Scientist: The target is the histidine triad domain protein from Amygdalobacter, and the binder is a small designed protein.
Target sequence: MQVDDCLFCKMARNEIAVDKVYENDELFVINDIHPKAEVHQLIIFKEHYVNFMDPAISTQAGLQGLQALVNALPVLVEKDNLAKRGFRLVQNNGENAGQSVMHIHFHFLSDPKYRDQL
Starting binder: SEEYERRMVEWVREQSRKFGYSREDKFELLAYAYQQYYGPVDEEDEEEVRALLERLLRLVLEEMQ

A model of the two together, with the target as the first chain:
Amino acid sequence: MQVDDCLFCKMARNEIAVDKVYENDELFVINDIHPKAEVHQLIIFKEHYVNFMDPAISTQAGLQGLQALVNALPVLVEKDNLAKRGFRLVQNNGENAGQSVMHIHFHFLSDPKYRDQL
Amino acid sequence: SEEYERRMVEWVREQSRKFGYSREDKFELLAYAYQQYYGPVDEEDEEEVRALLERLLRLVLEEMQ
Repeated sequence: MQVDDCLFCKMARNEIAVDKVYENDELFVINDIHPKAEVHQLIIFKEHYVNFMDPAISTQAGLQGLQALVNALPVLVEKDNLAKRGFRLVQNNGENAGQSVMHIHFHFLSDPKYRDQL
Repeated sequence: SEEYERRMVEWVREQSRKFGYSREDKFELLAYAYQQYYGPVDEEDEEEVRALLERLLRLVLEEMQ
């Protein structure tokens, strides 16, 4: 199948086992291998969409994934006690914008030094 | 750099101690780790990068043997 070669899809199907710090029916969360912040996790949809420019993201299935993302954020915030510090959620669309895996995922970032505005 | 190569090898070694991976899966995980640090691989660099990843895979496999 076209998407069977995707590493994140393989992780979602447990064809390649990895440590998942959180999981529900729509998404899973792993630690970034090369963390760029004190907290750096990847929130990965189980369904394969390339990024936000994928036409399928706006279907009912894609919207269920987005709802699951919104529902997961408070859990991740509480897990690392981030309510006061806050976090950044970064999603890159396209190689030149920093997307390295062509399967939609969100960087969940938190660091005491995040005081500078973008 | 040599530091990031060491991180990739150690990360794959650590995951391999927890989970059973085929040789092919270890290579795929190394390629993922490489791209997370260096970004996508241009076509002209593919042979160089593959050779590097095969060298790192040998380091992973030596620890497991």
All structures and outcomes we discuss are computed; no assay has measured any of this binding.

Scientist: First candidate: Q to L at position 15 of the binder. Is it likely to hurt the interaction with the target?

Colleague: No, the predicted interaction stays about the same, so the reference is unchanged. Q15 sits on helix 1 and hydrogen-bonds to the target's D19. L15 can't form that bond and only grazes D19. The modelled binding seems not to lean much on this one bond, perhaps because the binder's K18 still pairs its positive charge with D19.

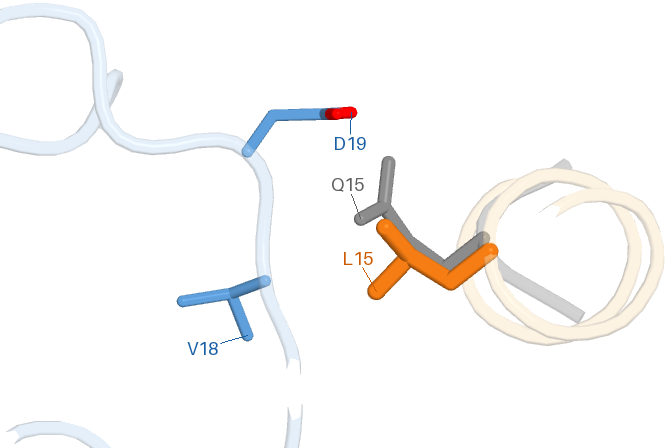
Close-up of Q to L at position 15, with the old side chain gray, the new one orange and target residues V18 and D19 blue. In every panel, a dashed line is a polar contact in that particular model; the text goes by what most predictions agree on, which may be fewer bonds.

Scientist: We're deciding which designs to keep. Should Y to D at position 4 bind worse than the reference?

Colleague: No, it is predicted to bind better, and it becomes the reference. Y4, near the start of helix 1, has only a glancing contact with the target's H34, and D4 has no lasting contact at all. The contacts don't explain the gain. One possible inference is that a charged side chain suits a water-exposed spot better than a mostly unused aromatic ring.

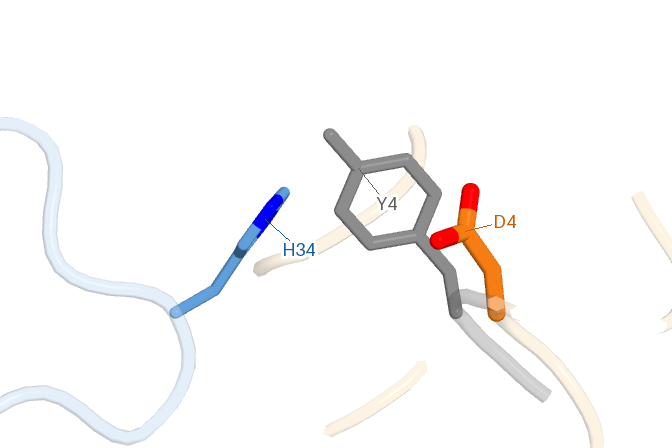
Close-up of Y to D at position 4, with target residue H34.

Scientist: Thinking about four replacements together: D to Y at position 4, R to L at position 13, E to R at position 14 and Q to M at position 36. Worth it?

Colleague: Probably not; binding is predicted to fall, and the reference stays. Positions 13 and 14, on helix 1, have no lasting contact before or after, and Y4 only brushes H34 again. The clearest change is on helix 2. There, Q36 rests against the target's I33, its backbone hydrogen-bonds to H34, and its side chain hydrogen-bonds to S100. M36 touches several residues lightly but has no side chain suited to hydrogen bonding. That may contribute, though the four can't be separated.

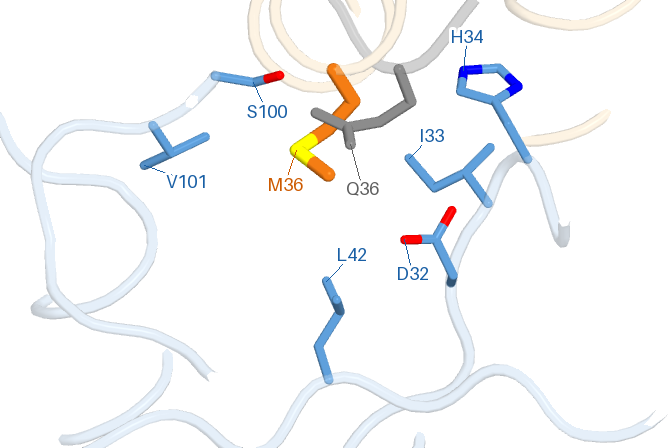
Close-up of Q to M at position 36, with target residues D32, I33, H34, L42, S100 and V101.

Scientist: Is F to Y at position 19 likely to make the binder stickier toward the target?

Colleague: No, stickiness is predicted to be about unchanged, so F19 stays in the reference. This helix 1 residue lies against the target's A17, V18 and D19. Y19 keeps all of that and adds a hydrogen bond to D19. Since both side chains are aromatic, the shared ring probably matters more than the extra bond.

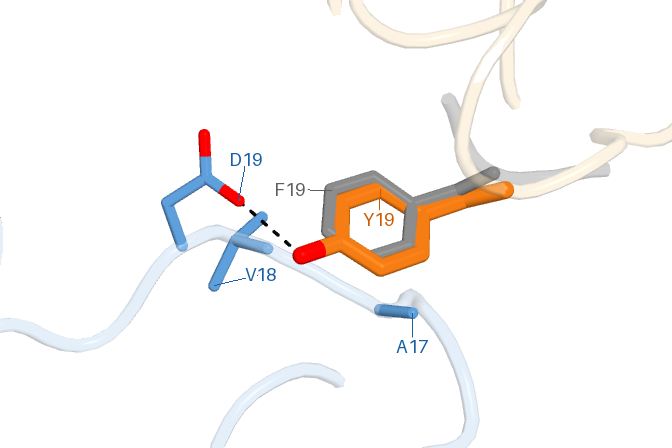
Close-up of F to Y at position 19, with target residues A17, V18 and D19.

Scientist: How does binding shift, if at all, with R to L at position 13, E to S at position 14, F to Y at position 19 and Q to E at position 35?

Colleague: It shifts upward in the predictions, and all four replacements carry forward. Y19 again adds its hydrogen bond to D19, but that replacement alone made no real difference. L13 and S14 have no lasting contact with the target, and E35, on helix 2, just touches S100, much as Q35 did. So the contacts don't explain the gain, and it belongs to the group.

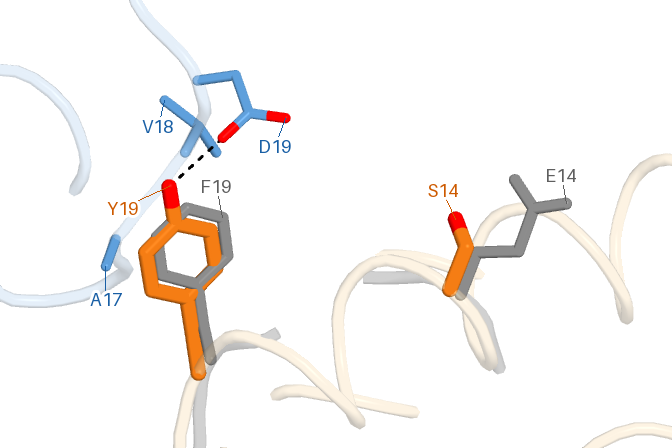
Close-up of F to Y at position 19 and E to S at position 14, with target residues A17, V18 and D19.

Scientist: Should I expect L to F at position 29 to boost binding?

Colleague: No, expect a decline; the reference keeps L29. On helix 2, L29 nestles against the target's L7 and I16. F29 reaches those two plus M11 and V18, so it gains contact on paper. Meanwhile the neighbouring E28 loses its packing against K10. The larger ring may be crowding a spot that fits leucine.

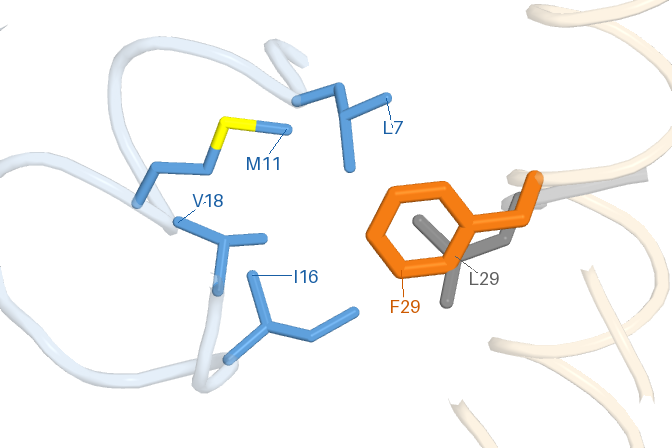
Close-up of L to F at position 29, with target residues L7, M11, I16 and V18.

Scientist: Next, E to F at position 28, L to E at position 29, Y to N at position 32 and Q to A at position 36. Is this likely to hurt the interaction?

Colleague: Yes, badly, according to the predictions, and the reference stays. In the reference, E28 pairs its charge with K10 and packs on L7 and K10, while Y32 covers L7, F8, I33 and V101. The model can't place this candidate reliably, so its new contacts can't be read. A likely problem is polarity: E29 would put a charge where leucine met the greasy L7 and I16. No single replacement can be blamed.

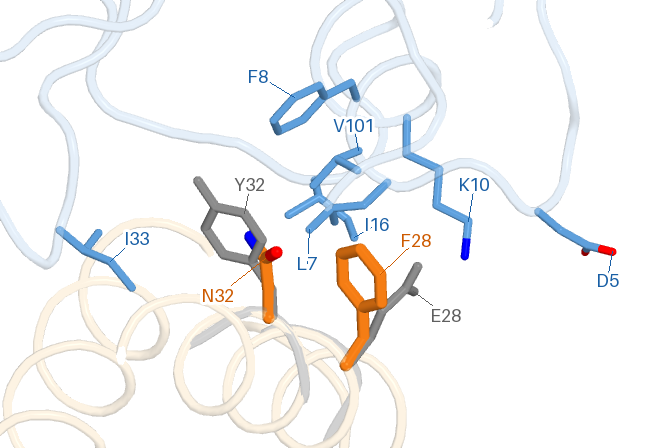
Close-up of Y to N at position 32 and E to F at position 28, the variant laid onto the earlier design's pose, with target residues D5, L7, F8, K10, I16, I33 and V101.

Scientist: Should the candidate with E to K at position 35 bind worse than the reference?

Colleague: No, about the same is predicted, so E35 remains. Both side chains only skim S100. Even reversing the charge changes little, which suggests this spot is at the edge of the interface.

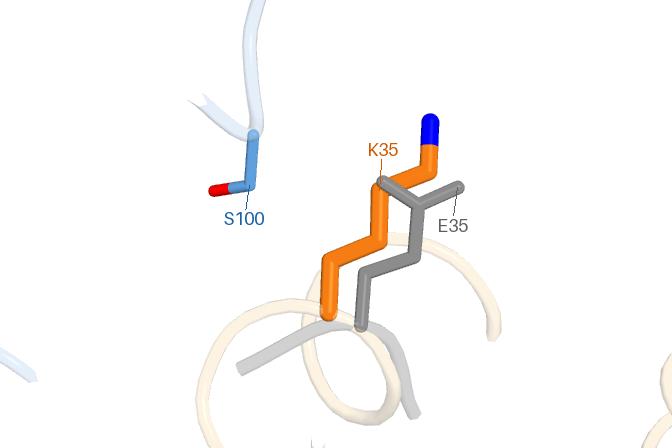
Close-up of E to K at position 35, with target residue S100.

Scientist: Thinking about Y to D at position 19 for the binder. Worth it?

Colleague: Probably not; a large fall in binding is predicted, and Y19 stays. Y19 packs on A17, V18 and D19 and hydrogen-bonds to D19. With D19 in the binder, no trustworthy placement emerges. The likely reason is that the ring is gone and a negative charge now faces the target's own negative D19.

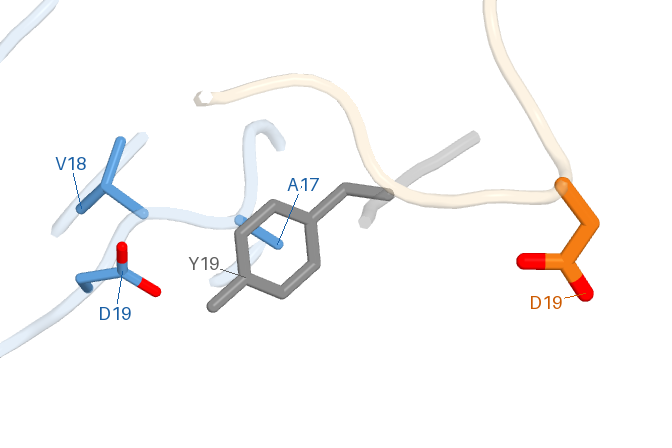
Close-up of Y to D at position 19, the variant laid onto the earlier design's pose, with target residues A17, V18 and D19.

Scientist: Is E to N at position 35 likely to make the binder stickier?

Colleague: No, the prediction is about level with the reference, which keeps E35. The N35 side chain does gain a hydrogen bond to the backbone of S100. At such a marginal position, one extra bond seems to add little.

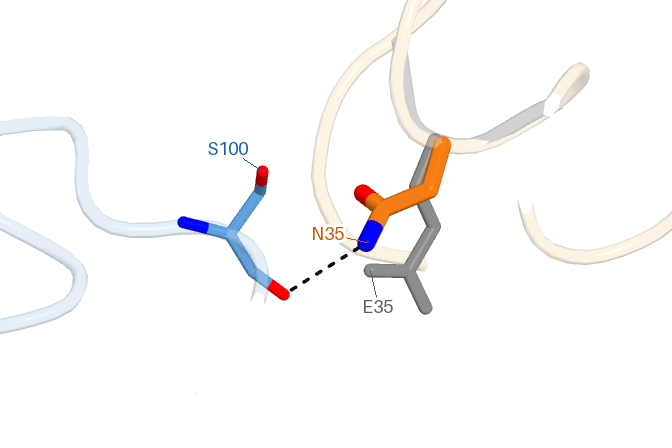
Close-up of E to N at position 35, with target residue S100.

Scientist: How does binding shift with D to A at position 25, E to N at position 28, L to S at position 29 and Y to F at position 37?

Colleague: It shifts downward in the predictions, and the reference stays. The binder also moves on the target. N28 loses the charge pair with K10 and bonds to the backbone of E15 instead, S29 swaps L7 and I16 for A17, and Y19 loses its packing on A17 and V18. F37 still packs on H34 and adds I33. The new hydrogen bonds probably don't make up for the lost charge pairing and greasy contact, but the four effects are tangled.

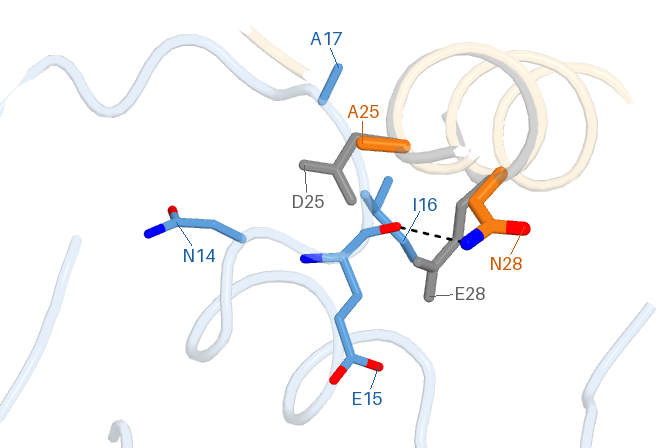
Close-up of E to N at position 28 and D to A at position 25, the old binder laid onto the new pose, with target residues N14, E15, I16 and A17.

Scientist: Should I expect a boost from R to K at position 7, D to T at position 25, K to M at position 26 and L to I at position 61?

Colleague: Yes, a boost is predicted, and all four carry forward. Only position 25, at the start of helix 2, meets the target: T25 packs on I16 as D25 did, but without the charge, which may suit a greasy neighbour better. Positions 7, 26 and 61 have no lasting contact, and L29 even loses its touch on I16. The gain can't be pinned on any one replacement.

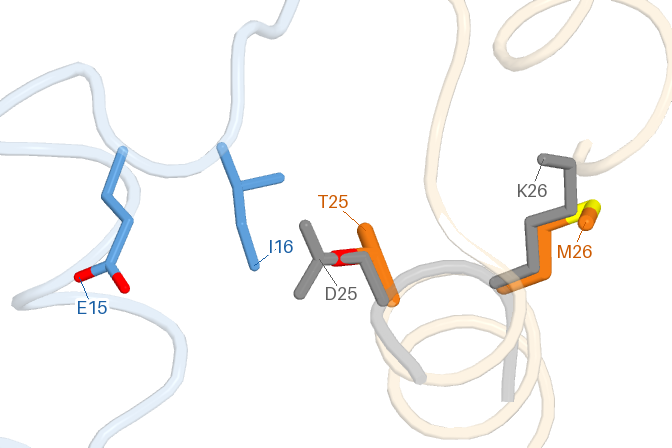
Close-up of D to T at position 25 and K to M at position 26, with target residues E15 and I16.

Scientist: Is the interaction likely to suffer from W to L at position 11, E to L at position 35, Q to Y at position 36 and Y to Q at position 37?

Colleague: Yes, severely, by prediction, so the reference stays. The binder settles in a different pose. W11, on helix 1, had packed on I33, while L11 meets K10. Y36 and L35 find new greasy contacts around I33, but Q37 loses the packing on H34. Losing two aromatic side chains, at 11 and 37, may be part of the cause, though the group doesn't isolate it.

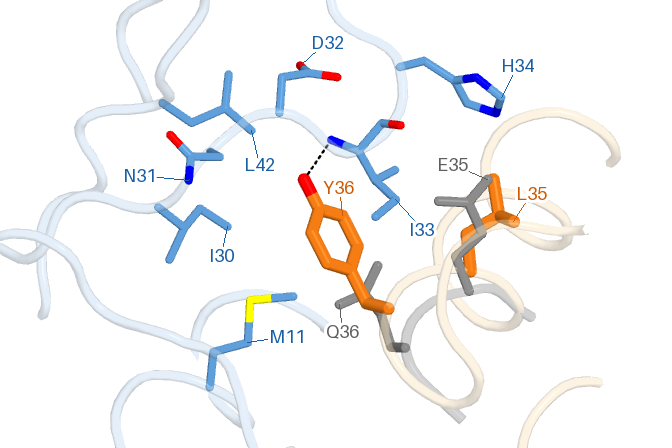
Close-up of Q to Y at position 36 and E to L at position 35, the old binder laid onto the new pose, with target residues M11, I30, N31, D32, I33, H34 and L42.

Scientist: Would Y to Q at position 21, E to D at position 28, A to L at position 33 and Q to S at position 36 bind worse than the reference?

Colleague: Yes, far worse is predicted, and none is kept. Q21, in the loop after helix 1, keeps the hydrogen bond to A17's backbone but not the packing on I16. D28 keeps the charge pair with K10 but loses the packing on L7 and K10. S36 loses Q36's bonds to H34 and S100, while L33 gains I33. Shorter side chains at 28 and 36 probably reach less of the target.

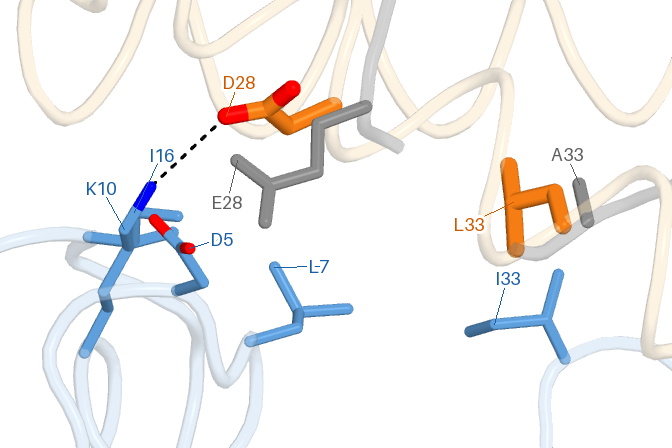
Close-up of E to D at position 28 and A to L at position 33, with target residues D5, L7, K10, I16 and I33.

Scientist: What about K to R at position 18, Y to D at position 19, L to I at position 29 and E to D at position 35? Worth it?

Colleague: Probably not; a large drop is predicted, and the reference stands. Again the model finds no dependable placement. R18 would keep the positive charge that K18 offers D19, but Y to D at position 19 alone already gave a large predicted loss. That one is probably enough to explain the result, leaving the other three unjudged.

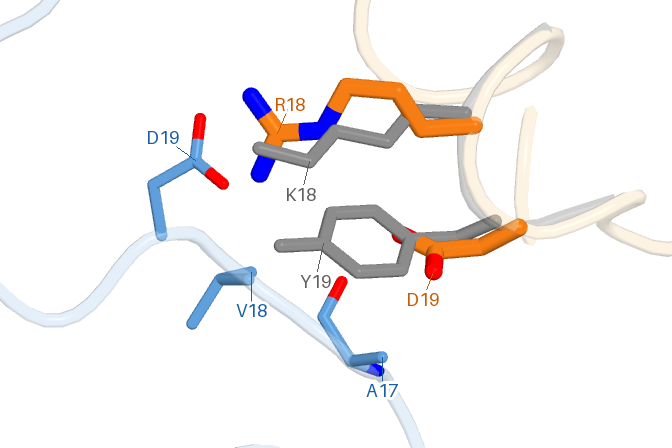
Close-up of Y to D at position 19 and K to R at position 18, the variant laid onto the earlier design's pose, with target residues A17, V18 and D19.

Scientist: Would Y to N at position 21, E to Q at position 28, L to M at position 29 and P to K at position 40 make the binder stickier?

Colleague: No, less sticky is the prediction, and the reference is unchanged. K40, in the loop after helix 2, gains a charge pair with the target's E95. Against that, N21 loses the packing on I16, M29 trades L7 for I16, and Q28 only hydrogen-bonds to K10. Being uncharged, Q28 can't replace the charge pair, which may outweigh the gain at 40.

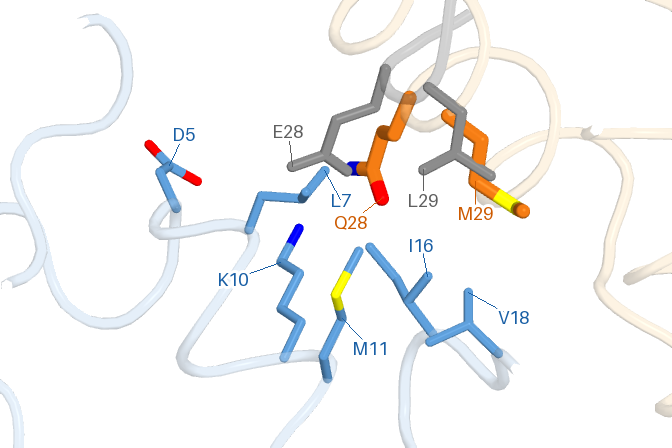
Close-up of E to Q at position 28 and L to M at position 29, with target residues D5, L7, K10, M11, I16 and V18.

Scientist: And how does binding shift with Y to R at position 19, Y to H at position 32, E to R at position 35 and Y to F at position 37?

Colleague: It shifts sharply downward in the predictions, so the reference holds. R19 looks good locally, with a charge pair to D19 and packing on A17 and V18. But H32 loses V101, and E28 loses its packing on L7 and K10. Replacing the large tyrosine rings at 19 and 32 may be costly, though the group can't show which matters more.

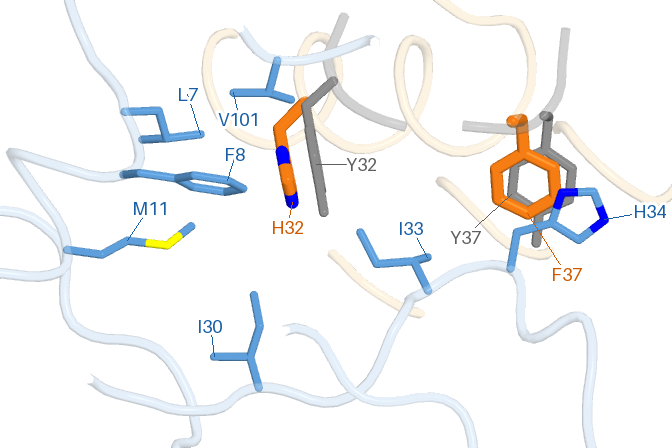
Close-up of Y to H at position 32 and Y to F at position 37, with target residues L7, F8, M11, I30, I33, H34 and V101.

Scientist: So which design comes out on top?

Colleague: The reference set by the replacements at 7, 25, 26 and 61, which also carries those at 4, 13, 14, 19 and 35. It is predicted to bind far better than the starting binder.
Final binder: SEEDERKMVEWVLSQSRKYGYSRETMFELLAYAYEQYYGPVDEEDEEEVRALLERLLRLVIEEMQ

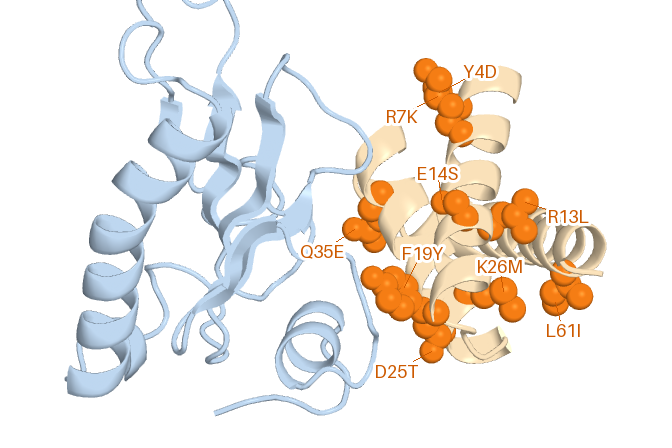
The whole final complex, target pale blue and binder pale orange, with the side chains that differ from the start as orange spheres.

Scientist: What does this target want from a binder?

Colleague: The predictions favor a greasy, partly aromatic face with a few well-placed charges. At 19, they favor an aromatic ring against A17 and V18: F and Y score alike, while D alone is very costly. At 29, leucine suits L7; F alone is worse, and every other choice tried there came in a losing group.

The remaining lessons are less certain, because the replacements came together. Keep E28 for K10, since it offers both charge and reach. Keep Y32 over L7, F8, I33 and V101, W11 on I33, and Q36 for I33, H34 and S100. Y21 and Y37 also look worth keeping, and K18 supplies a positive charge for D19. At 25, T sits in a winning group, so a small uncharged side chain beside I16 is reasonable.

Position 35 tolerates E, K or N, and 15 accepts Q or L, so neither looks like a place to seek large gains. At 4, D is favored over Y. Avoid negative charge facing D19, avoid polar or charged side chains at 29, and don't count a new hydrogen bond or charge pair as a gain if it costs packing elsewhere. The gains from the grouped replacements away from the interface remain unexplained.